Minibinder trials against a DUF1854 domain-containing protein from Verrucomicrobiota

Target, DUF1854 domain-containing protein (the sequence may be one domain of it): MAEALPVDLHLSVDKLTGWEPEPTVVVLKTSEDWVLVHRLDDGFFTDGYVAMRRSLIHSLGTTRHDAFRKRVMQEEKRWPQVIRAPAIDLKNTAAVLRSIQQRRQFAIVLRETVSEWHSIHCRIEQITDTDATLLGFDGAGKWQRRPLRVDLDEITRVVFGSRYLKVYEKYA
Starting minibinder: DLLRRMLRALQALHDIEEGYREAVEAGEPAFSYDGESVEVPSDGRTLRVDLSGTIRSDEDLQALRAQRRALLDAFFEAQRAQ

The predicted pose of the binder on its target:
Amino acid sequence: MAEALPVDLHLSVDKLTGWEPEPTVVVLKTSEDWVLVHRLDDGFFTDGYVAMRRSLIHSLGTTRHDAFRKRVMQEEKRWPQVIRAPAIDLKNTAAVLRSIQQRRQFAIVLRETVSEWHSIHCRIEQITDTDATLLGFDGAGKWQRRPLRVDLDEITRVVFGSRYLKVYEKYA
Amino acid sequence: DLLRRMLRALQALHDIEEGYREAVEAGEPAFSYDGESVEVPSDGRTLRVDLSGTIRSDEDLQALRAQRRALLDAFFEAQRAQ
Repeated sequence: MAEALPVDLHLSVDKLTGWEPEPTVVVLKTSEDWVLVHRLDDGFFTDGYVAMRRSLIHSLGTTRHDAFRKRVMQEEKRWPQVIRAPAIDLKNTAAVLRSIQQRRQFAIVLRETVSEWHSIHCRIEQITDTDATLLGFDGAGKWQRRPLRVDLDEITRVVFGSRYLKVYEKYA
Repeated sequence: DLLRRMLRALQALHDIEEGYREAVEAGEPAFSYDGESVEVPSDGRTLRVDLSGTIRSDEDLQALRAQRRALLDAFFEAQRAQ
């Protein structure tokens, strides 16, 4: 808790076109296969959470800039909120998705072992032990006519609670 | 303070690999680094991370990367324990 630090995240995949890499995060929770992180933006604020497979992370780093970010957020009285983990069950992929769905949040689902360039901006519909049904939306806030069915084993990262997604949660 | 020591060691390993990449770009045959070794607890044992040496080959680079993976896993396990 008090020892949490901002870290630079080094991933084993290239960033997706038009989708933010996650260079600086706070690690909130870890399981055998999954990590939950709180994203930091380019400034001194948070922007959503990511649940990701541990295998996607090849290293972590830390710099004096990361220590300064922590100091600023502490002085601004925001650090307790930064290190607070949302109630996400990291037991397995289905549990991650069910936790996000129970929070009534939208998600960006990535399948980086299948395609580094394909992200699914969606509402999570149904979750089984092997598949998830994801109802996608486009930049204009229009829902796809049919949900997309994805294999849980293909999912590598799930983004939720970001400013981007909150706009669609409110207006879509 | 254990997580901070692990993070500093992870950063050192990252800097070593970046130094090697720069050396290769400059046409140098090897990259030497001289840092203090770090020992951290891992599942009731001690994980030693060697931060001094020379990278001359892909085998040396892969050994460095194996140390990084081991330390990263120890970091996540220490995080879980807290």

The structures and the binding outcomes described here all came from a structure prediction model; none was measured.

Trial 1. The mutations were R4->K and L10->M on the binder's helix 1 and R80->E on helix 2. R4 had formed a salt bridge with target E3 and packed on L5, L10 had packed on L60, and R80 had lain over T30 and S31, close to the like-charged R54. The triple mutant came out behind in the prediction, so the starting design remained the running best. K4 kept L5 but lost the salt bridge, M10 kept L60, and E80 hydrogen-bonded to T30. Contacts were traded as much as lost, and they do not fully explain the result.

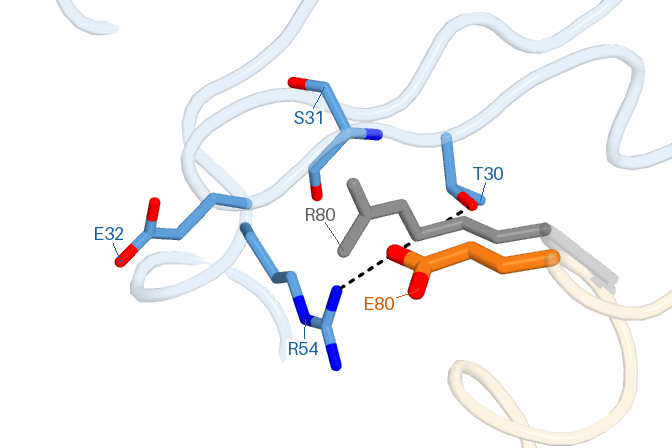
Close-up of R80->E with target residues T30, S31, E32 and R54; the old side chain is gray, the new one orange and the target blue. Each close-up shows one of several predicted models, with close polar atoms joined by dashes; the text follows the consensus of the predictions, so the two can differ.

Trial 2. L7->Q on helix 1 was combined with E77->P on helix 2. L7 had packed on target L5, V7, L60 and T62, while E77 had formed a salt bridge with R54. In the prediction this pair came out far behind, and the running best stood. The model found no reliable placement for the variant, so there are no new contacts to read. A likely reason is that a polar amide suits the greasy patch around L5, V7 and L60 poorly, though proline, which disturbs helices, may have done as much harm.

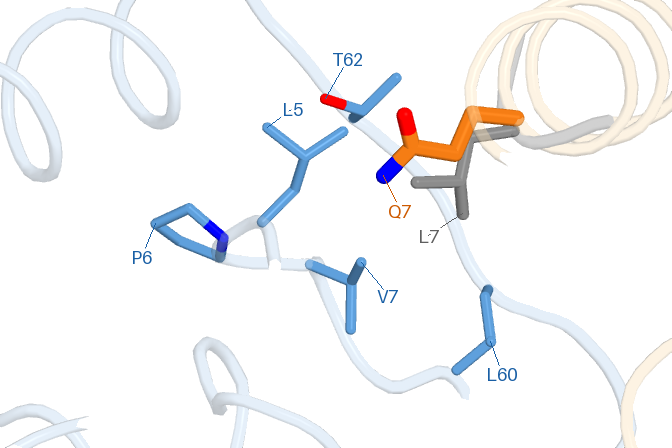
Close-up of L7->Q, laid onto the earlier design's pose, with target residues L5, P6, V7, L60 and T62.

Trial 3. Two helix 2 residues changed: R68->Y and F76->Q. The side chain of R68 had hydrogen-bonded to the backbone of target H58 and packed on S59. F76 had filled a site formed by T30, V35, R54, I57 and L60. The prediction put the variant far behind, without a dependable pose, and nothing was carried forward. Glutamine is polar and lacks an aromatic ring, which probably suits the F76 site badly, but the loss of R68 cannot be separated from it.

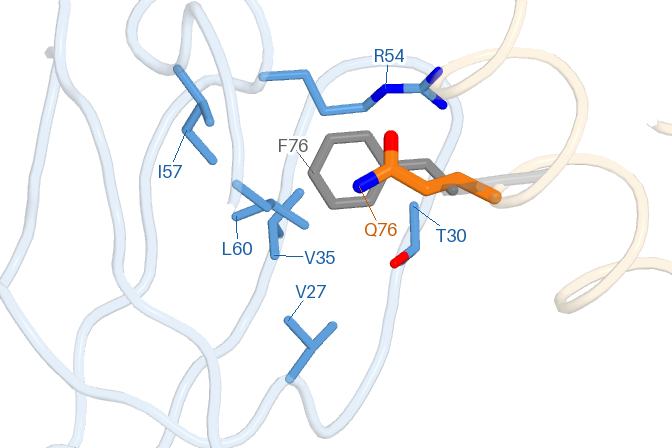
Close-up of F76->Q, laid onto the earlier design's pose, with target residues V27, T30, V35, R54, I57 and L60.

Trial 4. L10->I on helix 1 was paired with F75->H on helix 2. Both old residues had packed on target L60, one from each helix. Far behind is where the variant came out in the prediction, and the running best was kept. No trustworthy bound arrangement emerged. Histidine is more polar than phenylalanine and so probably a weaker partner for L60; what isoleucine contributed is unclear.

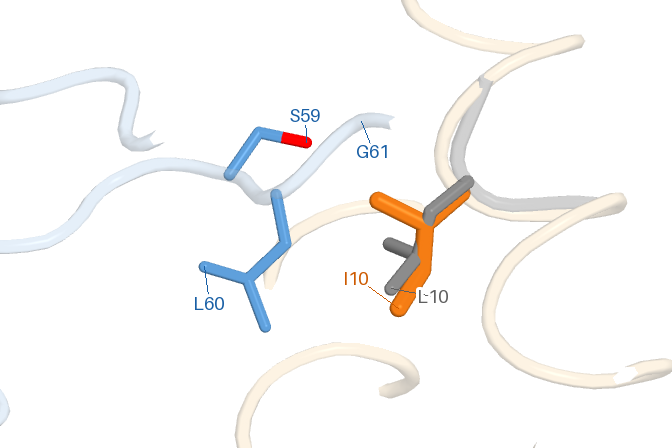
Close-up of L10->I, laid onto the earlier design's pose, with target residues S59, L60 and G61.

Trial 5. On helix 2, F76->W enlarged the aromatic side chain that touched target T30, V35, R54, I57 and L60, and R80->H replaced the arginine lying over T30 and S31. The variant came out behind in the prediction and was dropped. W76 kept all five contacts of F76, but H80 only grazed T30. Elsewhere, binder R69 lost its hydrogen bond to the backbone of I57 and D73 its salt bridge with R54, while Q11 gained packing on G61. The larger tryptophan may have cost these neighbors their places.

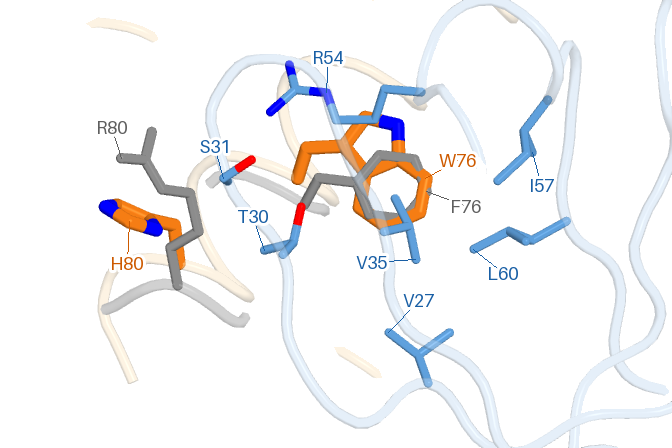
Close-up of F76->W and R80->H with target residues V27, T30, S31, V35, R54, I57 and L60.

Trial 6. The mutations were L7->N on helix 1, with F76->L and E77->D on helix 2. L7 had covered target L5, V7, L60 and T62; F76 had sat among T30, V35, R54, I57 and L60; E77 had paired with R54. The prediction had this set behind, and the running best did not change. N7 held only T62. L76 gained V27 but lost I57 and L60, whereas D77 preserved the salt bridge. Leucine, smaller than phenylalanine and not aromatic, probably filled the site less well.

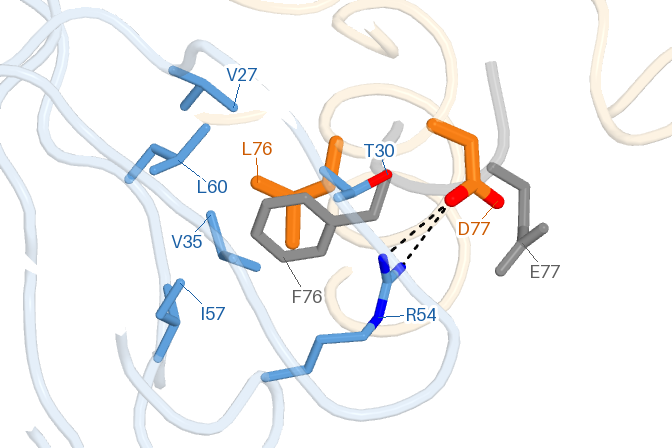
Close-up of F76->L and E77->D with target residues V27, T30, V35, R54, I57 and L60.

Trial 7. Two acids entered helix 1: R4->D, replacing the partner of target E3, and L7->D, replacing the leucine on L5, V7, L60 and T62. The double mutant came out far behind in the prediction, so the earlier design was retained. Its binding position could not be modelled with confidence. Charge offers a likely reason: D4 would face the like-charged E3, and D7 would bring a negative charge to a greasy patch.

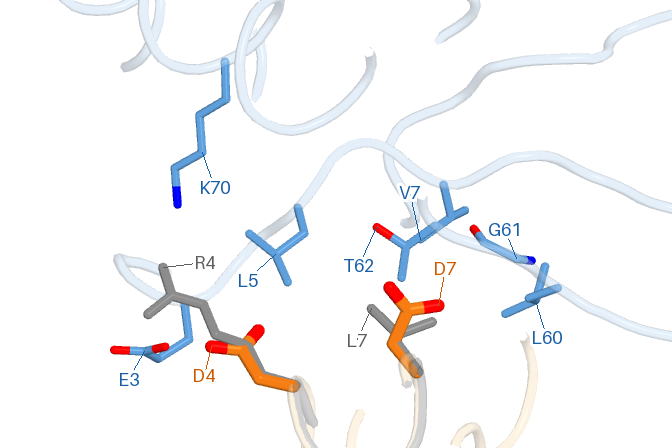
Close-up of L7->D and R4->D, laid onto the earlier design's pose, with target residues E3, L5, V7, L60, G61, T62 and K70.

Trial 8. The mutations were L7->I and R8->E on helix 1 and Q79->I on helix 2. L7 had packed on target L5, V7, L60 and T62, and R8 had hardly reached T62. Q79 had packed on V27 and hydrogen-bonded to its backbone. This variant came out ahead in the prediction and became the running best, carrying all three mutations. I7 kept every contact of L7, E8 had no steady one, and I79 packed on V27, K29 and T30. The backbone of binder D1 also hydrogen-bonded to E3. Greasy I79 probably suited V27 better than glutamine, though its share of the gain was not isolated.

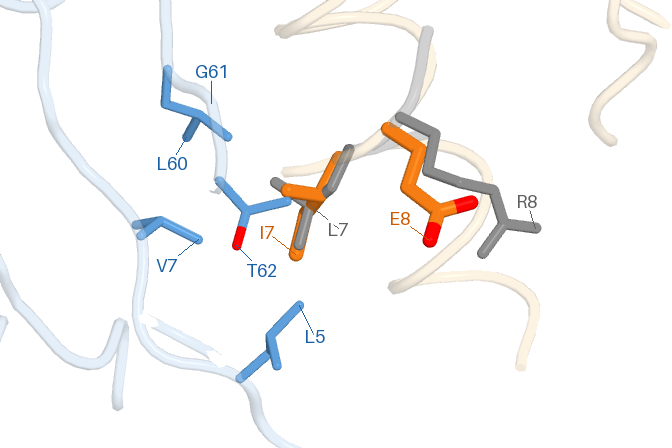
Close-up of L7->I and R8->E with target residues L5, V7, L60, G61 and T62.

Trial 9. F75->L and R80->N altered helix 2, and Q82->M the loop after it. In the new running best, F75 packed on target V27 and L60, R80 on S31 and E32, and Q82 lay at the edge of M1. The variant came out behind in the prediction and was not adopted. L75 kept L60 but not V27, N80 moved to T30, and M82 packed on M1. Binder E77 lost its salt bridge with R54. The smaller leucine probably covered less of the greasy surface than phenylalanine had.

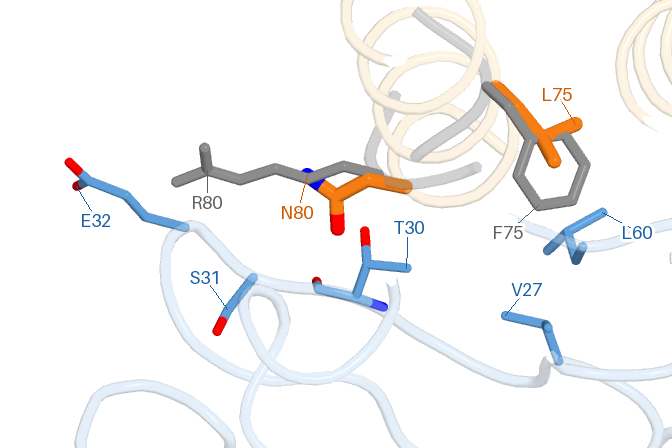
Close-up of R80->N and F75->L with target residues V27, T30, S31, E32 and L60.

Trial 10. On helix 2, F76->E replaced the ring touching target T30, V35, R54, I57 and L60, and R80->Q removed the charge beside S31 and E32. Again the prediction came out far behind, and the running best held. The model was unsure where the variant would sit. A charged side chain among V35, I57 and L60 is a likely problem, even with R54 nearby, but R80->Q may have contributed.

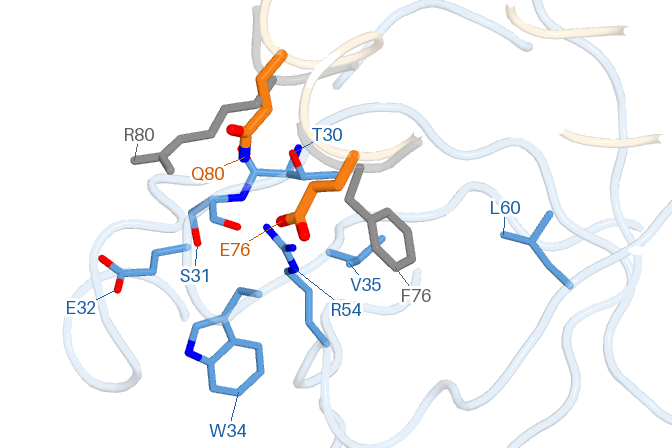
Close-up of F76->E and R80->Q, laid onto the earlier design's pose, with target residues T30, S31, E32, W34, V35, R54 and L60.

Trial 11. H14->D on helix 1 replaced a histidine packed on target H10, and I79->N on helix 2 replaced the isoleucine on V27, K29 and T30. The pair came out behind in the prediction and went no further. D14 hydrogen-bonded to S59, but N79 made only a faint contact with V27, and binder I7 lost L5 and V7. Polar asparagine was probably a poorer match for V27 than isoleucine.

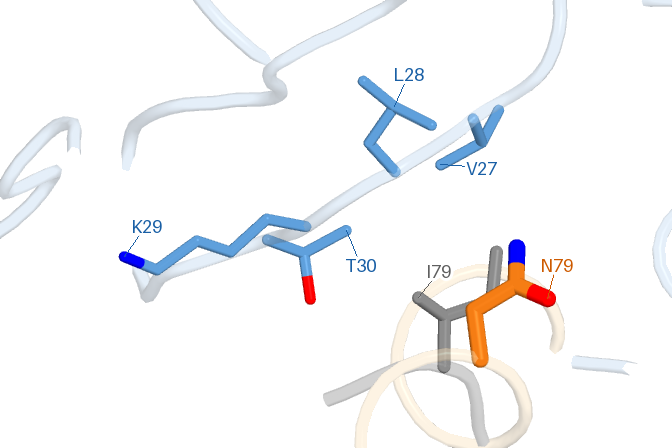
Close-up of I79->N with target residues V27, L28, K29 and T30.

Trial 12. I7->L restored the starting residue on helix 1, where isoleucine packed on target L5, V7, L60 and T62. F76->H changed the helix 2 residue set among T30, V35, R54, I57 and L60. The variant came out far behind in the prediction, leaving the running best in place, and its pose was too uncertain to interpret. Leucine had been accommodated at position 7 in the starting design, so the smaller, more polar histidine ring is the likelier cause, though this was not tested alone.

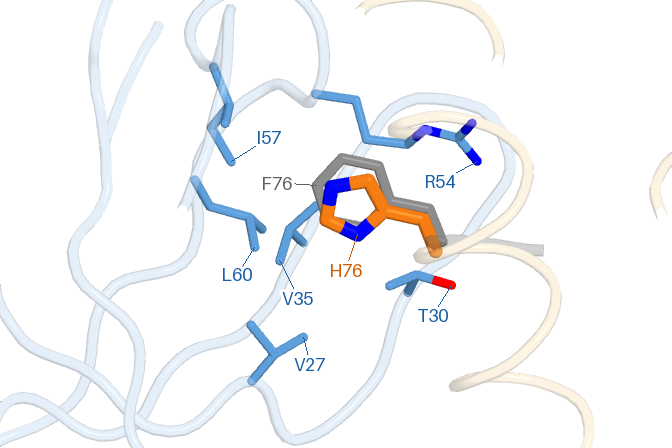
Close-up of F76->H, laid onto the earlier design's pose, with target residues V27, T30, V35, R54, I57 and L60.

Trial 13. The mutations were R4->V and Q11->Y on helix 1 and R80->T on helix 2. R4 lay close to the like-charged target K70. Q11 packed on G61 and its side chain hydrogen-bonded to the backbone of T62, while R80 packed on S31 and E32. In the prediction the triple mutant came out far behind and was set aside, with no settled binding position. Tyrosine is much bulkier than glutamine and may not fit beside G61 and T62, but three changes came at once.

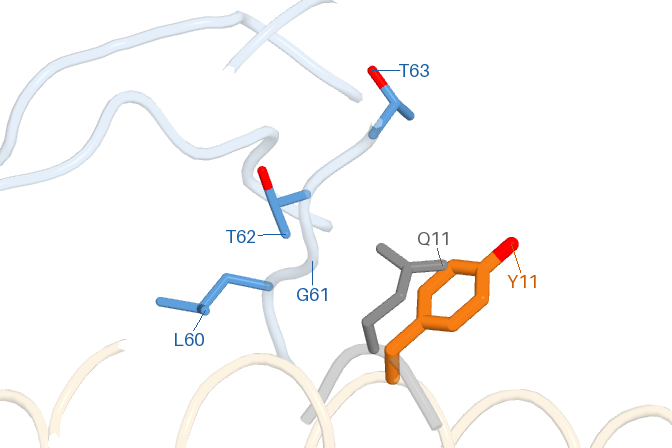
Close-up of Q11->Y with target residues L60, G61, T62 and T63.

Trial 14. Two helix 1 mutations were made: I7->F, at the residue packed on target L5, V7, L60 and T62, and Q11->H, at the residue packed on G61 and hydrogen-bonded to the backbone of T62. The prediction placed the variant far behind; the running best was unchanged. F7 kept all four contacts, while H11 kept G61 but lost the hydrogen bond. That lost bond is one plausible reason, though it hardly seems enough for so large a drop.

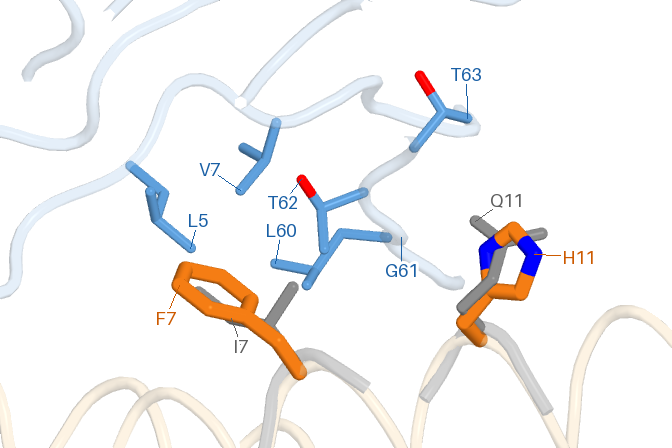
Close-up of I7->F and Q11->H with target residues L5, V7, L60, G61, T62 and T63.

Trial 15. R4->Y on helix 1 joined R68->M and F76->Y on helix 2. R4 was near target K70, R68 hydrogen-bonded to the backbone of H58 and packed on S59, and F76 touched T30, V35, R54, I57 and L60. The combination came out far behind in the prediction and was discarded, again without a firm pose. Methionine is a poor replacement for arginine's hydrogen bond, which may be part of the reason; tyrosine at 76 is an equally open suspect.

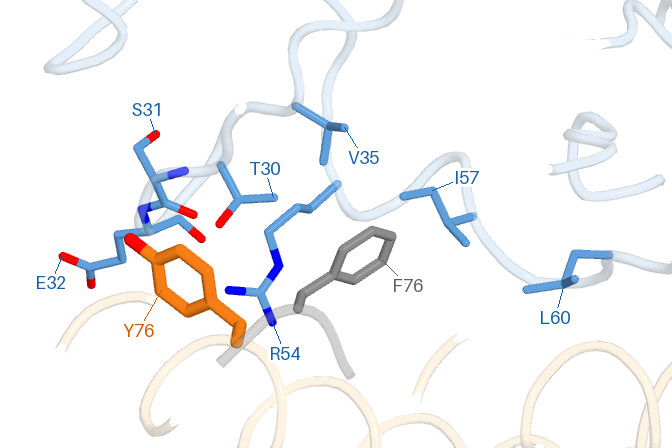
Close-up of F76->Y with target residues T30, S31, E32, V35, R54, I57 and L60.

Trial 16. D1->Y changed the opening loop, where the backbone of D1 hydrogen-bonded to target E3. L72->H changed a helix 2 leucine packed on I57, H58 and L60. This one came out far behind in the prediction, and the running best carried on. No pose could be trusted. Histidine is more polar than leucine and probably sits less well against I57 and L60, although D1->Y was not ruled out.

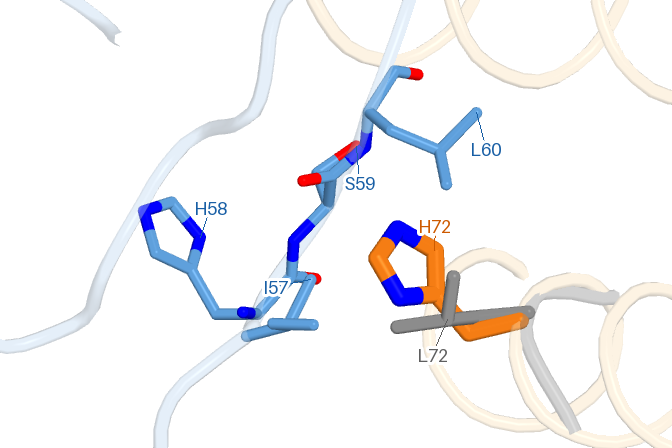
Close-up of L72->H, laid onto the earlier design's pose, with target residues I57, H58, S59 and L60.

Trial 17. Both mutations were on helix 1: I7->A, at the residue covering target L5, V7, L60 and T62, and H14->Y, at the residue packed on H10. The variant came out far ahead in the prediction and became the running best. A7 touched only T62, so contacts at that position do not explain the gain. Y14 still packed on H10 and added a hydrogen bond to E22, a probable contribution, though the two mutations were never separated.

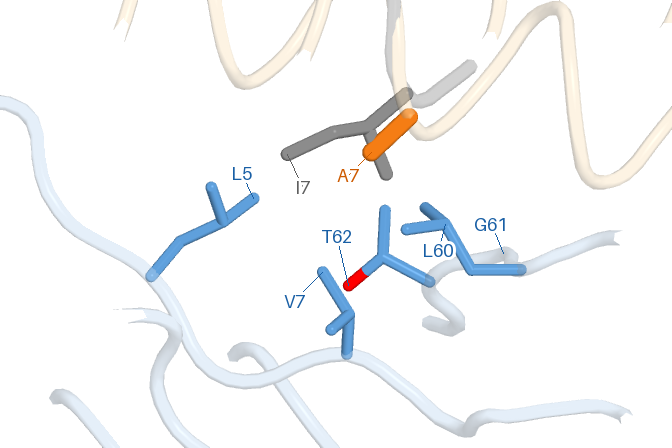
Close-up of I7->A with target residues L5, V7, L60, G61 and T62.

The overall best was the design from trial 17, which differs from the start by L7->A, R8->E, H14->Y and Q79->I and was predicted to be far better than it.

Final design: DLLRRMAEALQALYDIEEGYREAVEAGEPAFSYDGESVEVPSDGRTLRVDLSGTIRSDEDLQALRAQRRALLDAFFEAIRAQ

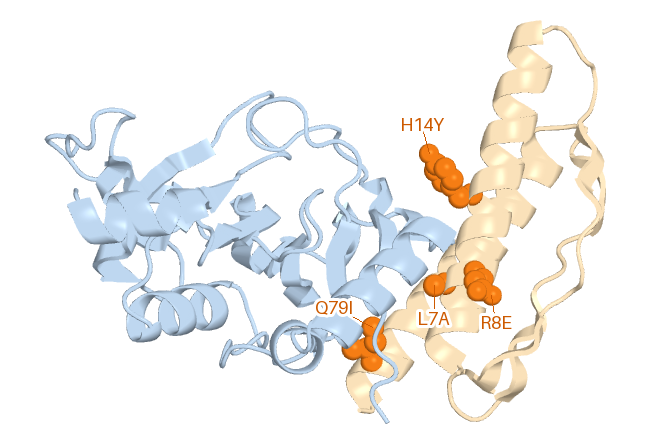
The whole final complex, with the target pale blue, the binder pale orange and the side chains that differ from the start shown as orange spheres.

What this target wants from a binder

The predictions favor two helices that set greasy side chains against the target's exposed strands. F76 is the clearest anchor, among T30, V35, R54, I57 and L60: tryptophan, leucine, tyrosine, histidine, glutamine and glutamate all appeared there in losing trials, always with other mutations. Keeping F75, L72 and L10 around L60 is also favored, as is a greasy residue such as isoleucine at 79, over V27.

Polar partners matter too. The predictions favor keeping R68 and Q11, whose side chains hydrogen-bond to the backbones of H58 and T62, and acids at 73 and 77 to pair with R54. Tyrosine at 14 looks promising, since it can reach both H10 and E22. R4 and R80 were never replaced successfully, but their contacts shifted and the reason is unclear.

Position 7 carries the most doubt. Polar or acidic residues and phenylalanine there came out behind, while isoleucine and then alanine were in the variants that came out ahead, so a small or medium greasy residue is favored over maximum contact. The main things to avoid are polar or charged groups facing the greasy surface, and proline within the helices.